The starting design is a 69-residue minibinder that rests its third and fourth helices against its target, a DUF4440 domain-containing protein from Bacillales.

Target sequence: MSSVVDTKLKEQILMLEKQLMHYRKDDFEKILADHYVEFGSSGMKYDKTMQLSALDDETGLHKIPYNITDFTIKQLAPNIVHSTYCTTTMASGKKSLRSSIWLLHETQWKMYFHQGTPTM

Starting binder sequence: SESEFEIVESIKDVEELVKLFYKAMDEKNVKLALKIIKVIVKINEEKGDDEEIQKIIDFLSEELWYFLR

A model of the two together, with the target as the first chain:
Amino acid sequence: MSSVVDTKLKEQILMLEKQLMHYRKDDFEKILADHYVEFGSSGMKYDKTMQLSALDDETGLHKIPYNITDFTIKQLAPNIVHSTYCTTTMASGKKSLRSSIWLLHETQWKMYFHQGTPTM
Amino acid sequence: SESEFEIVESIKDVEELVKLFYKAMDEKNVKLALKIIKVIVKINEEKGDDEEIQKIIDFLSEELWYFLR
Repeated sequence: MSSVVDTKLKEQILMLEKQLMHYRKDDFEKILADHYVEFGSSGMKYDKTMQLSALDDETGLHKIPYNITDFTIKQLAPNIVHSTYCTTTMASGKKSLRSSIWLLHETQWKMYFHQGTPTM
Repeated sequence: SESEFEIVESIKDVEELVKLFYKAMDEKNVKLALKIIKVIVKINEEKGDDEEIQKIIDFLSEELWYFLR
């Protein structure tokens, strides 16, 4: 019943997750919800203002070689998506389990919450 | 600060920049840490994209990425 719609939503959320990985200020402004909270892999807690203030006006972080595996979404309500996945950074081999809560605002999905948890 | 940015921009020794990167990270100075990575990238472009310098860039970028995410 929902396989085609779920596939398109999954691809859309994955694209947004990948856009945020480059840490471009414009992407953060557009994709993060106003009350966004993050528990980062380092153990630091961030909000939208803190993440935006860490970025300069020019570019995001230098692109790192990473891989995303086990990407899965669950639509908890018509306007709520929970995504989970694993990231592996290729230079260090470090892995993090990741969980995001997405909220639909008008026609755009915005990230409301993100948590990274270091793993083996 | 503007003076810290100007200082790191003048440095051509990658090993010195790596030390300054970790000092910036200890101070939680993300903007300076990011600036230092960009300076190393520029040095590597001038050297014709040296593979060993690229490995340093990738590693420092991951350190900052994990600090932020």

Helix 3 of the binder meets target Ala54, Thr59 and Leu61. On helix 4, binder Glu62 hydrogen-bonds to target Thr89 and Ser92, while binder Trp65 lies against a largely nonpolar patch including target Met21, Leu61 and Ile64. The binder ends in Arg69, which forms salt bridges with target Glu17 and Glu38.

All structures and binding outcomes here are computed predictions, with no measurements behind them. Each candidate carries substitutions in the incumbent, the best binder design so far, and is compared with it.

## Candidate 1

Might p.Asp58Glu be expected to weaken binding?

Prediction: No, binding should be similar. Binder Asp58 only grazes target His62, Ile64 and Ala91, and the longer glutamate just brushes target Lys63 and Pro65. Neither acid finds a firm partner, and the starting design stays.

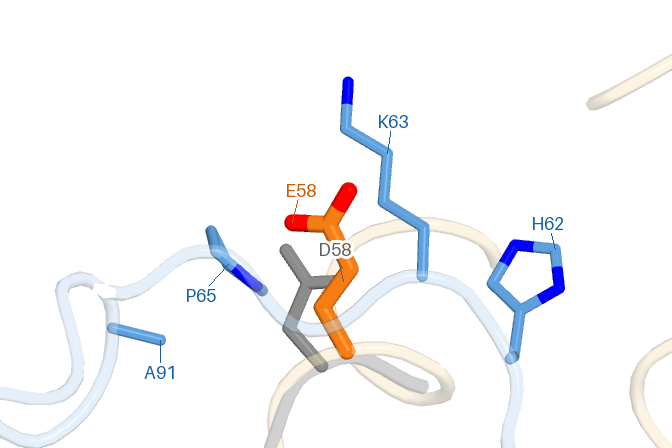
Binder p.Asp58Glu, with the old side chain gray, the new one orange, and target His62, Lys63, Pro65 and Ala91 blue. Here and below, any dashes link polar atoms that lie close in one sampled model; the description keeps to bonds found in a majority of the models.

## Candidate 2

Is the p.Glu62Tyr variant predicted to bind more strongly than the incumbent?

Prediction: No, more weakly. Binder Glu62 hydrogen-bonds to target Thr89 and Ser92 and to the backbone of target Ala91 and Ser92. A bulky ring probably cannot replace the carboxylate there, though the variant cannot be placed reliably enough to tell. It is dropped.

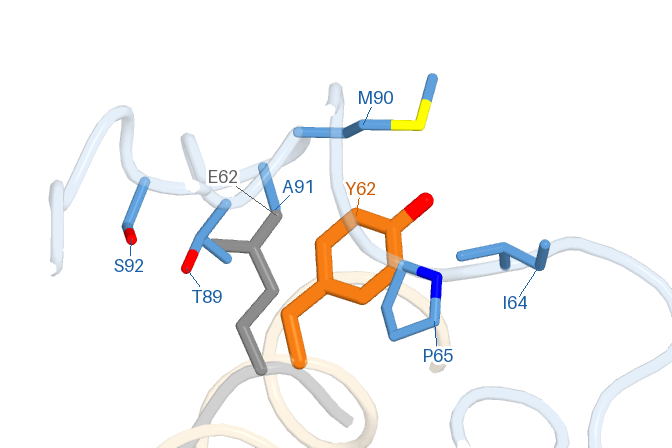
Binder p.Glu62Tyr with target Ile64, Thr89, Ala91 and Ser92.

## Candidate 3

Does p.Leu34Phe improve predicted binding?

Prediction: No, binding stays about the same. On helix 3, phenylalanine keeps leucine's contact with target Leu61 and adds target Leu55. Losses elsewhere, including binder Arg69's salt bridge to target Glu38, may offset the gain. The incumbent stays.

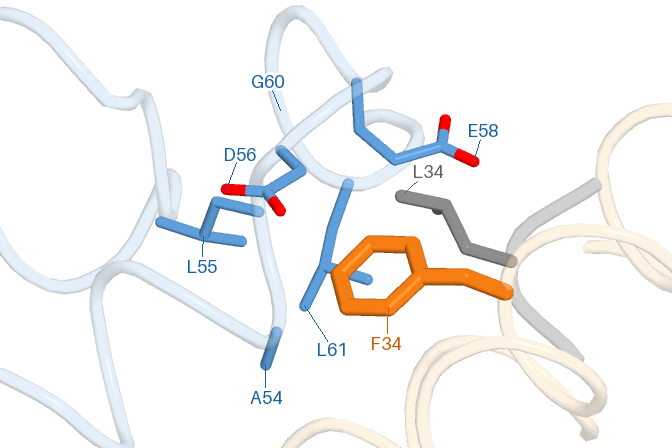
Binder p.Leu34Phe with target Ala54, Leu55 and Leu61.

## Candidate 4

Is the p.Asp58Trp/p.Ser61Asn/p.Glu62Ile/p.Arg69Thr version expected to be a better binder than the incumbent?

Prediction: No, they are on par. The binder shifts, and its Trp58 and Asn61 only skim target Leu61. Binder Ile62 trades glutamate's hydrogen bonds for contact with target Pro65, while binder Thr69 lacks arginine's salt bridges but hydrogen-bonds to target Tyr23. The contacts do not explain why these losses cost so little. Nothing is carried forward.

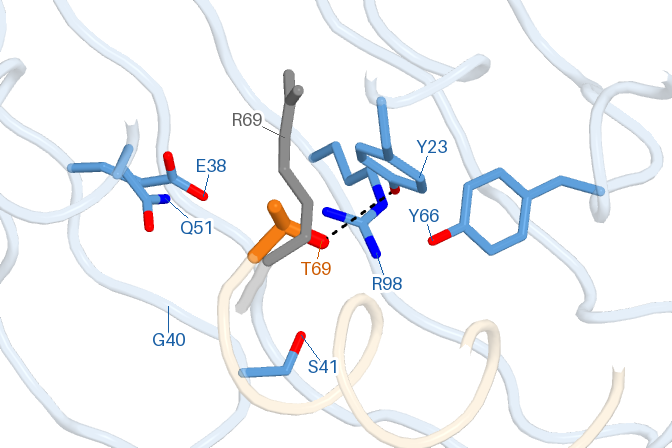
Binder p.Arg69Thr with target Tyr23, Glu38, Ser41 and Arg98.

## Candidate 5

Might the p.Ile57Thr variant be expected to bind more poorly?

Prediction: No, it should bind similarly. Binder Ile57 leans on target His62, whereas the smaller threonine has no lasting target contact. That helix 4 contact therefore seems dispensable, and the incumbent is unchanged.

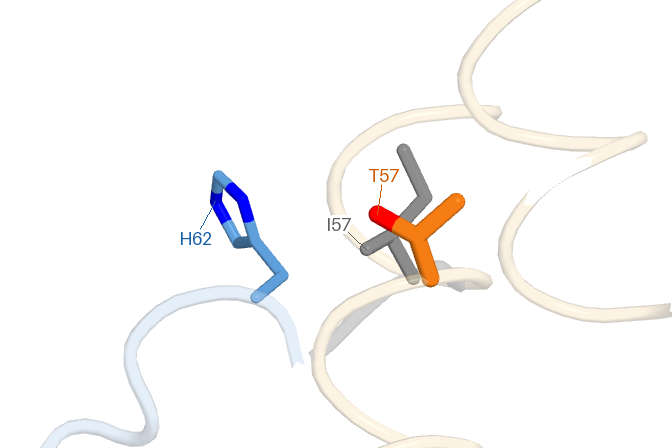
Binder p.Ile57Thr with target His62.

## Candidate 6

Is the p.Arg69Phe variant modelled as a stronger binder than the incumbent?

Prediction: No, an equivalent one. The terminal salt bridges go, but the ring lies against target Met21, Tyr23, Arg98 and His114, and the backbone hydrogen bonds persist. Aromatic packing may compensate for the lost charge pairing. Binder Arg69 stays.

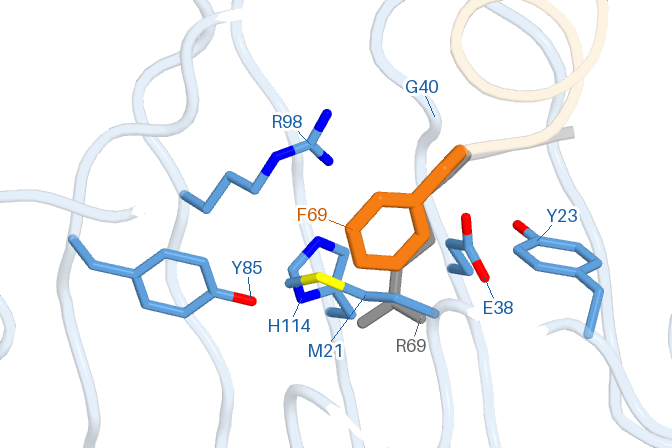
Binder p.Arg69Phe with target Met21, Tyr23, Arg98 and His114.

## Candidate 7

Does p.Leu68Ile make computed binding better?

Prediction: No, it remains much the same. At the end of helix 4, isoleucine still touches target Tyr23 and adds target Tyr46, but loses leucine's backbone hydrogen bond to the former. The exchange appears even and is not kept.

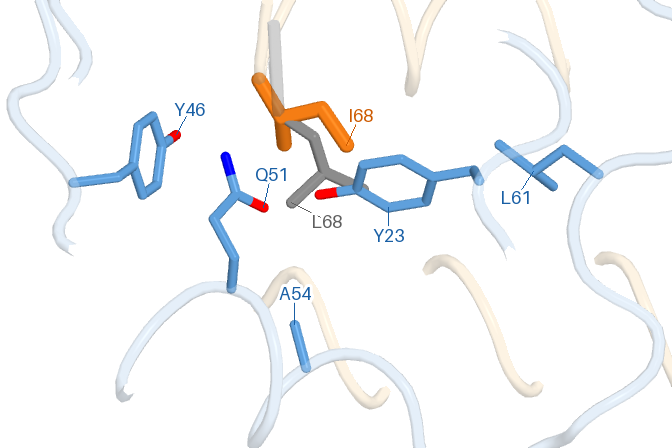
Binder p.Leu68Ile with target Tyr23, Tyr46 and Leu61.

## Candidate 8

Is the p.Leu34Asn version predicted to be a better binder than the incumbent?

Prediction: Yes, it is the better binder. Leucine's contact with target Leu61 gives way to asparagine's with target Leu55. Binder Lys31 now meets target Asp56 and binder Ile37 meets target His62, while binder Val30 loosens from target Ala54. A compact polar residue may let helix 3 settle along this loop better than leucine or phenylalanine does. This candidate becomes the incumbent.

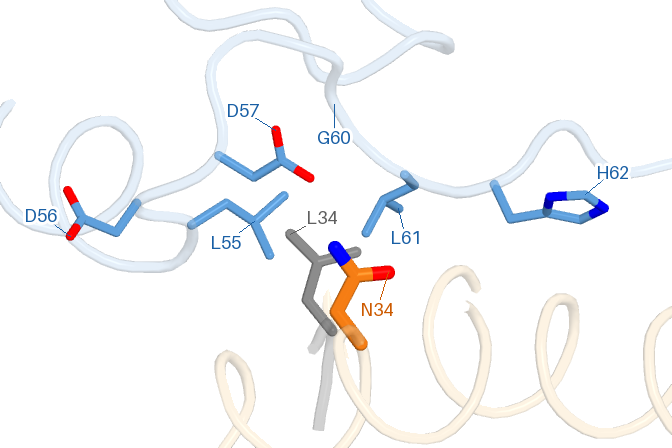
Binder p.Leu34Asn with target Leu55, Asp56, Leu61 and His62.

## Candidate 9

Might p.Lys28Arg/p.Val41Ala/p.Glu45Lys/p.Arg69His be expected to weaken binding?

Prediction: Yes, poorer binding is expected. Binder Arg28 gains contact with target Met44, but binder Ala41 scarcely reaches target His62, where valine rested. Binder position 45 has no steady partner either way. Binder His69 replaces the salt bridge to target Glu38 with a hydrogen bond. No single substitution can be blamed, and the set is dropped.

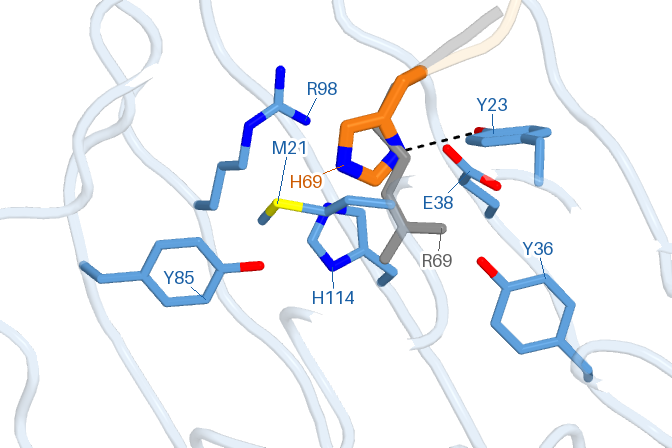
Binder p.Arg69His with target Tyr23, Glu38, Arg98 and His114.

## Candidate 10

Is the p.Arg69Tyr variant predicted to bind more strongly than the incumbent?

Prediction: Yes, more strongly. Arginine pairs with target Glu38 but brings its positive charge close to target Arg98. Tyrosine nestles among target Met21, Tyr23, Glu38, Arg98 and His114, keeps the backbone hydrogen bonds and adds a hydrogen bond to target His114. Since phenylalanine only ties, the hydroxyl may matter, although that comparison uses an earlier incumbent. Binder Tyr69 is carried forward with Asn34.

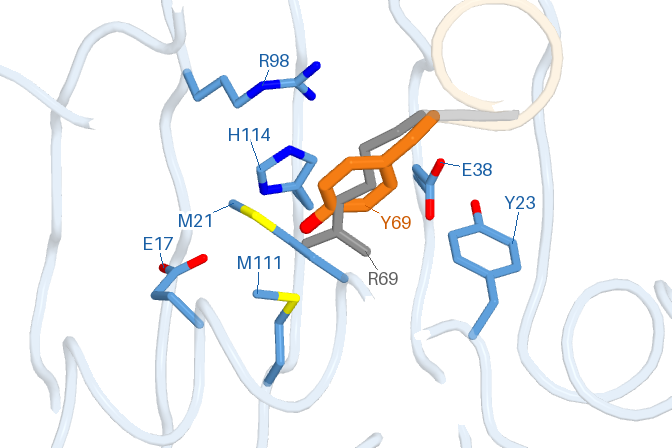
Binder p.Arg69Tyr with target Met21, Tyr23, Glu38, Arg98 and His114.

## Candidate 11

Does p.Lys38Leu/p.Phe59Leu/p.Ser61Leu/p.Tyr66Asn improve predicted binding?

Prediction: No, it binds worse. Binder Leu38 loses lysine's salt bridge to target Asp57 and hydrogen bonds to target Thr59 and Gly60. Binder Asn66 only brushes target Ser41, Thr89 and Lys94, where tyrosine packed. Binder Leu59 touches target Ala91 instead of Ser92, and binder Leu61 presses on target His62. These effects cannot be separated, and none of the set is kept.

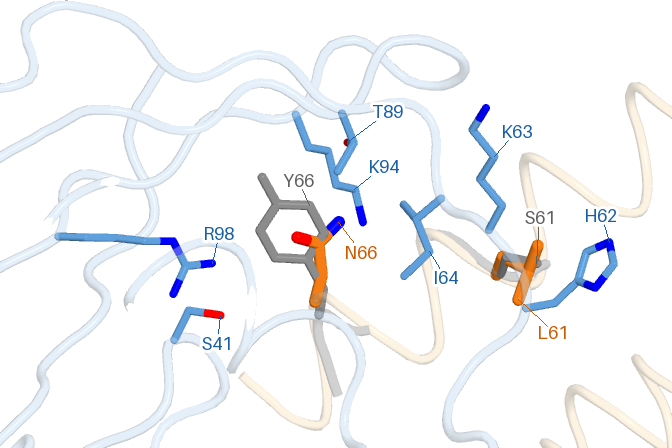
Binder p.Tyr66Asn/p.Ser61Leu with target Ser41, His62, Thr89 and Lys94.

## Candidate 12

Is the p.Lys38His version expected to be a better binder than the incumbent?

Prediction: No, the two are level. Histidine keeps contact with target His62 but gives up lysine's polar links to target Asp57, Thr59 and Gly60. Those links may be worth little because water competes for them. The incumbent stays.

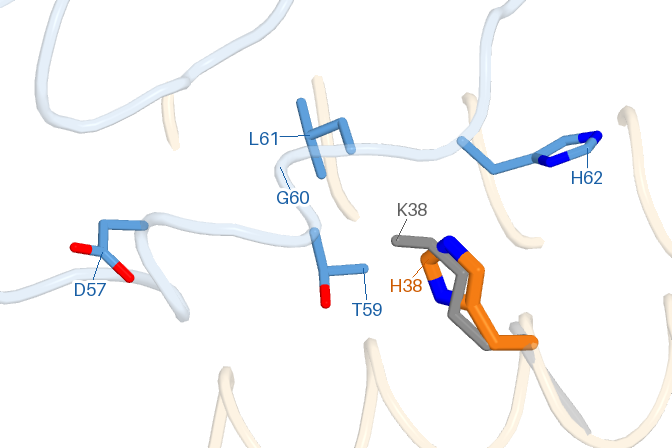
Binder p.Lys38His with target Asp57, Thr59, Gly60 and His62.

## Candidate 13

Might the p.Val30Glu variant be expected to bind more poorly?

Prediction: No, binding should be similar. In this incumbent, binder Val30 only grazes target Ala54 and Leu55, and glutamate likewise skims the latter. Such a peripheral position plausibly tolerates a charge. The substitution is not kept.

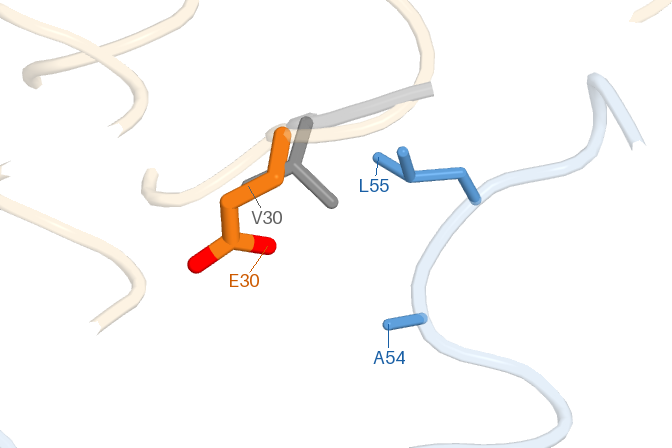
Binder p.Val30Glu with target Ala54 and Leu55.

## Candidate 14

Is the p.Ser61Tyr variant modelled as a stronger binder than the incumbent?

Prediction: No, a weaker one. Binder Ser61 sits lightly beside target His62 and Ile64. Tyrosine reaches target Leu61, but helix 3 loses contacts with target Ser53, Ala54 and His62. The large ring may push that helix away from the target, and serine stays.

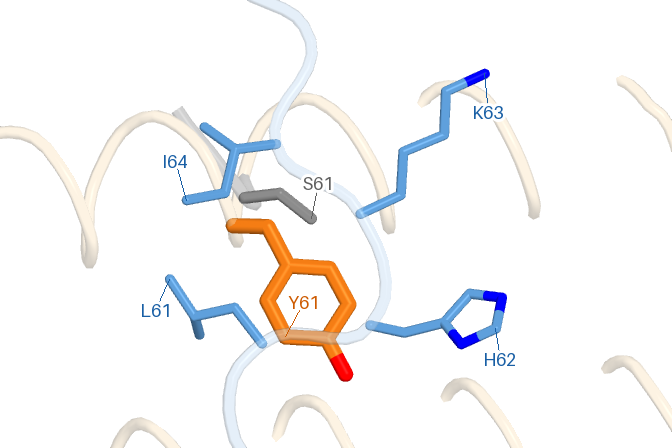
Binder p.Ser61Tyr with target Leu61, His62, Lys63 and Ile64.

## Candidate 15

Does p.Lys38His/p.Asp58Asn/p.Trp65Phe/p.Tyr66Asp make computed binding better?

Prediction: Yes, binding goes up. Binder His38 touches target Thr59 and His62 and keeps the hydrogen bond to target Gly60, while binder Asn58 rests on target Pro65 as aspartate did. Binder Phe65 retains target Met21, Leu61, Ile64 and Thr89 but lacks tryptophan's reach to target Thr87 and Arg98. Binder Asp66 exchanges tyrosine's packing for a backbone hydrogen bond to target Ser41.

The contacts offer no clear explanation for the gain. Because p.Lys38His alone is neutral, the other substitutions or their combination presumably contribute. All four enter the incumbent.

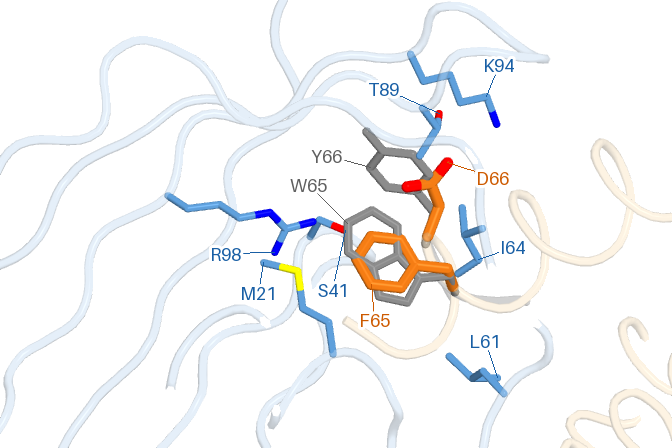
Binder p.Trp65Phe/p.Tyr66Asp with target Met21, Ser41, Leu61, Ile64 and Thr89.

## Candidate 16

Is the p.Val41His/p.Phe59Trp/p.Ser61Val/p.Glu63Tyr version predicted to be a better binder than the incumbent?

Prediction: No, it is a far poorer binder. Binder His41 loses valine's contact with target His62, binder Trp59 leaves target Ser92, and binder Tyr63 cannot form glutamate's salt bridge to target Lys94. Binder Val61 meets target Leu61, while helix 3 contacts rearrange. Any of these could contribute, and the set is discarded.

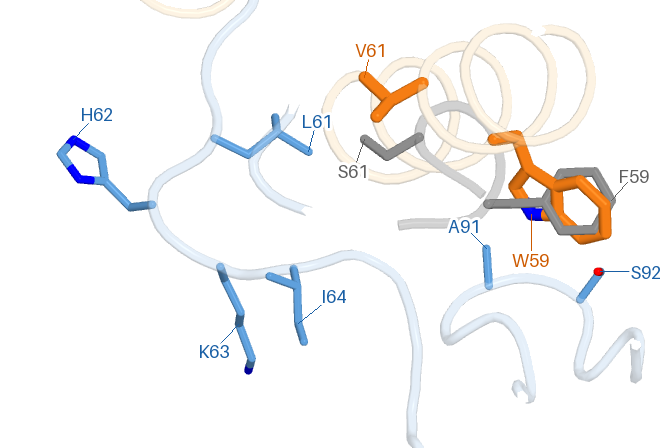
Binder p.Phe59Trp/p.Ser61Val with target Leu61, His62, Ala91 and Ser92.

## Candidate 17

Might p.Ile57Met/p.Phe59Thr/p.Glu62Leu/p.Phe65Ser be expected to weaken binding?

Prediction: Yes, far poorer binding is expected. The variant has no dependable placement, so its contacts are unknown. In the incumbent, binder Ile57 and Phe59 touch target His62 and Ser92, respectively. Changing them while removing binder Glu62's carboxylate and binder Phe65's ring plausibly strips helix 4 of both polar and nonpolar anchors. The incumbent stays.

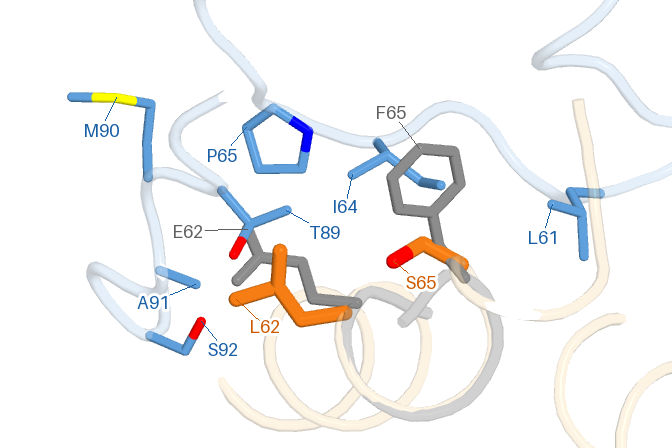
Binder p.Glu62Leu/p.Phe65Ser, overlaid on the earlier design's pose, with target Leu61, Ile64, Thr89 and Ser92.

## Candidate 18

Is the p.Ser61Lys variant predicted to bind more strongly than the incumbent?

Prediction: No, far more weakly. Serine only skims target His62, Lys63 and Ile64, whereas lysine lies against target Leu61. The binder shifts, and its Lys31 and Asn34 lose hold of target Leu55. Lysine's length, perhaps together with its charge near target Lys63, may unsettle the fit. It is not kept.

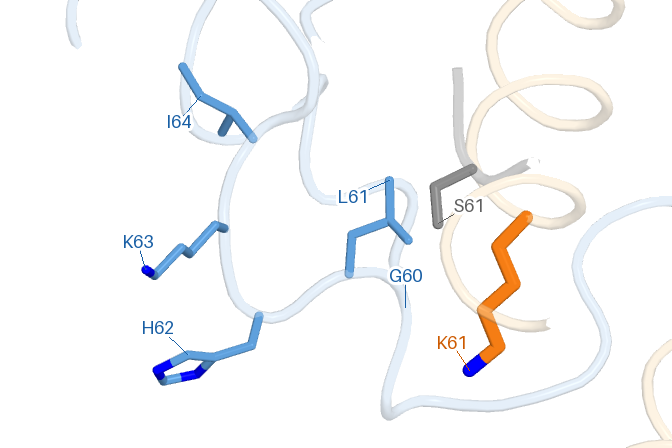
Binder p.Ser61Lys with target Leu61, His62, Lys63 and Ile64.

## The resulting design

The best design overall is candidate 15, which is predicted to bind far better than the start and has a confidently modelled interface. It carries p.Leu34Asn/p.Lys38His/p.Asp58Asn/p.Trp65Phe/p.Tyr66Asp/p.Arg69Tyr.

Final binder sequence: SESEFEIVESIKDVEELVKLFYKAMDEKNVKLANKIIHVIVKINEEKGDDEEIQKIINFLSEELFDFLY

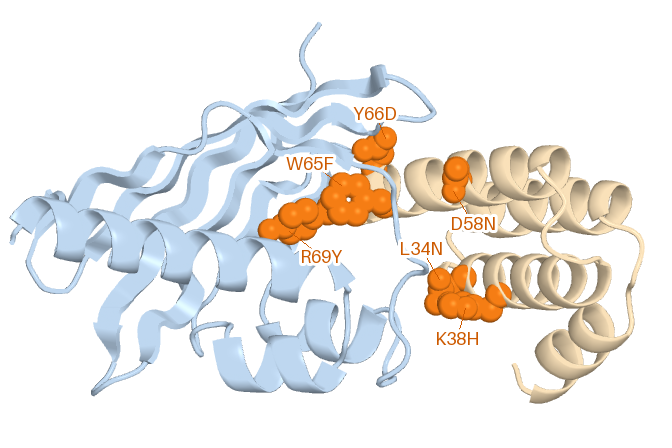
The final complex, with the target pale blue, the binder pale orange and side chains that differ from the start as orange spheres.

## What this target wants

The predictions favor tyrosine at binder position 69, where it combines ring packing with a hydrogen bond to target His114, and a compact polar asparagine at binder position 34, beside target Leu55. Each improves predicted binding as a single substitution.

On helix 4, the favored design uses binder Glu62 to hydrogen-bond with the target stretch from Thr89 to Ser92, binder Glu63 to pair with target Lys94, and an aromatic ring at binder position 65 to cover target Met21, Leu61 and Ile64. The support for the last two comes from contacts and combined substitutions. The backbone of binder residues 66 to 69 adds hydrogen bonds to target Tyr23, Ser41, Ser42 and Arg98. Binder positions 30, 38, 57, 58 and 68 tolerate the single substitutions tried.

The predictions disfavor tyrosine at binder position 62, although isoleucine passes there in one combination. They also favor keeping binder position 61 small. Asparagine is tolerated in that same combination, but tyrosine and especially lysine weaken predicted binding, gaining a local contact while helix 3 loses some of its own.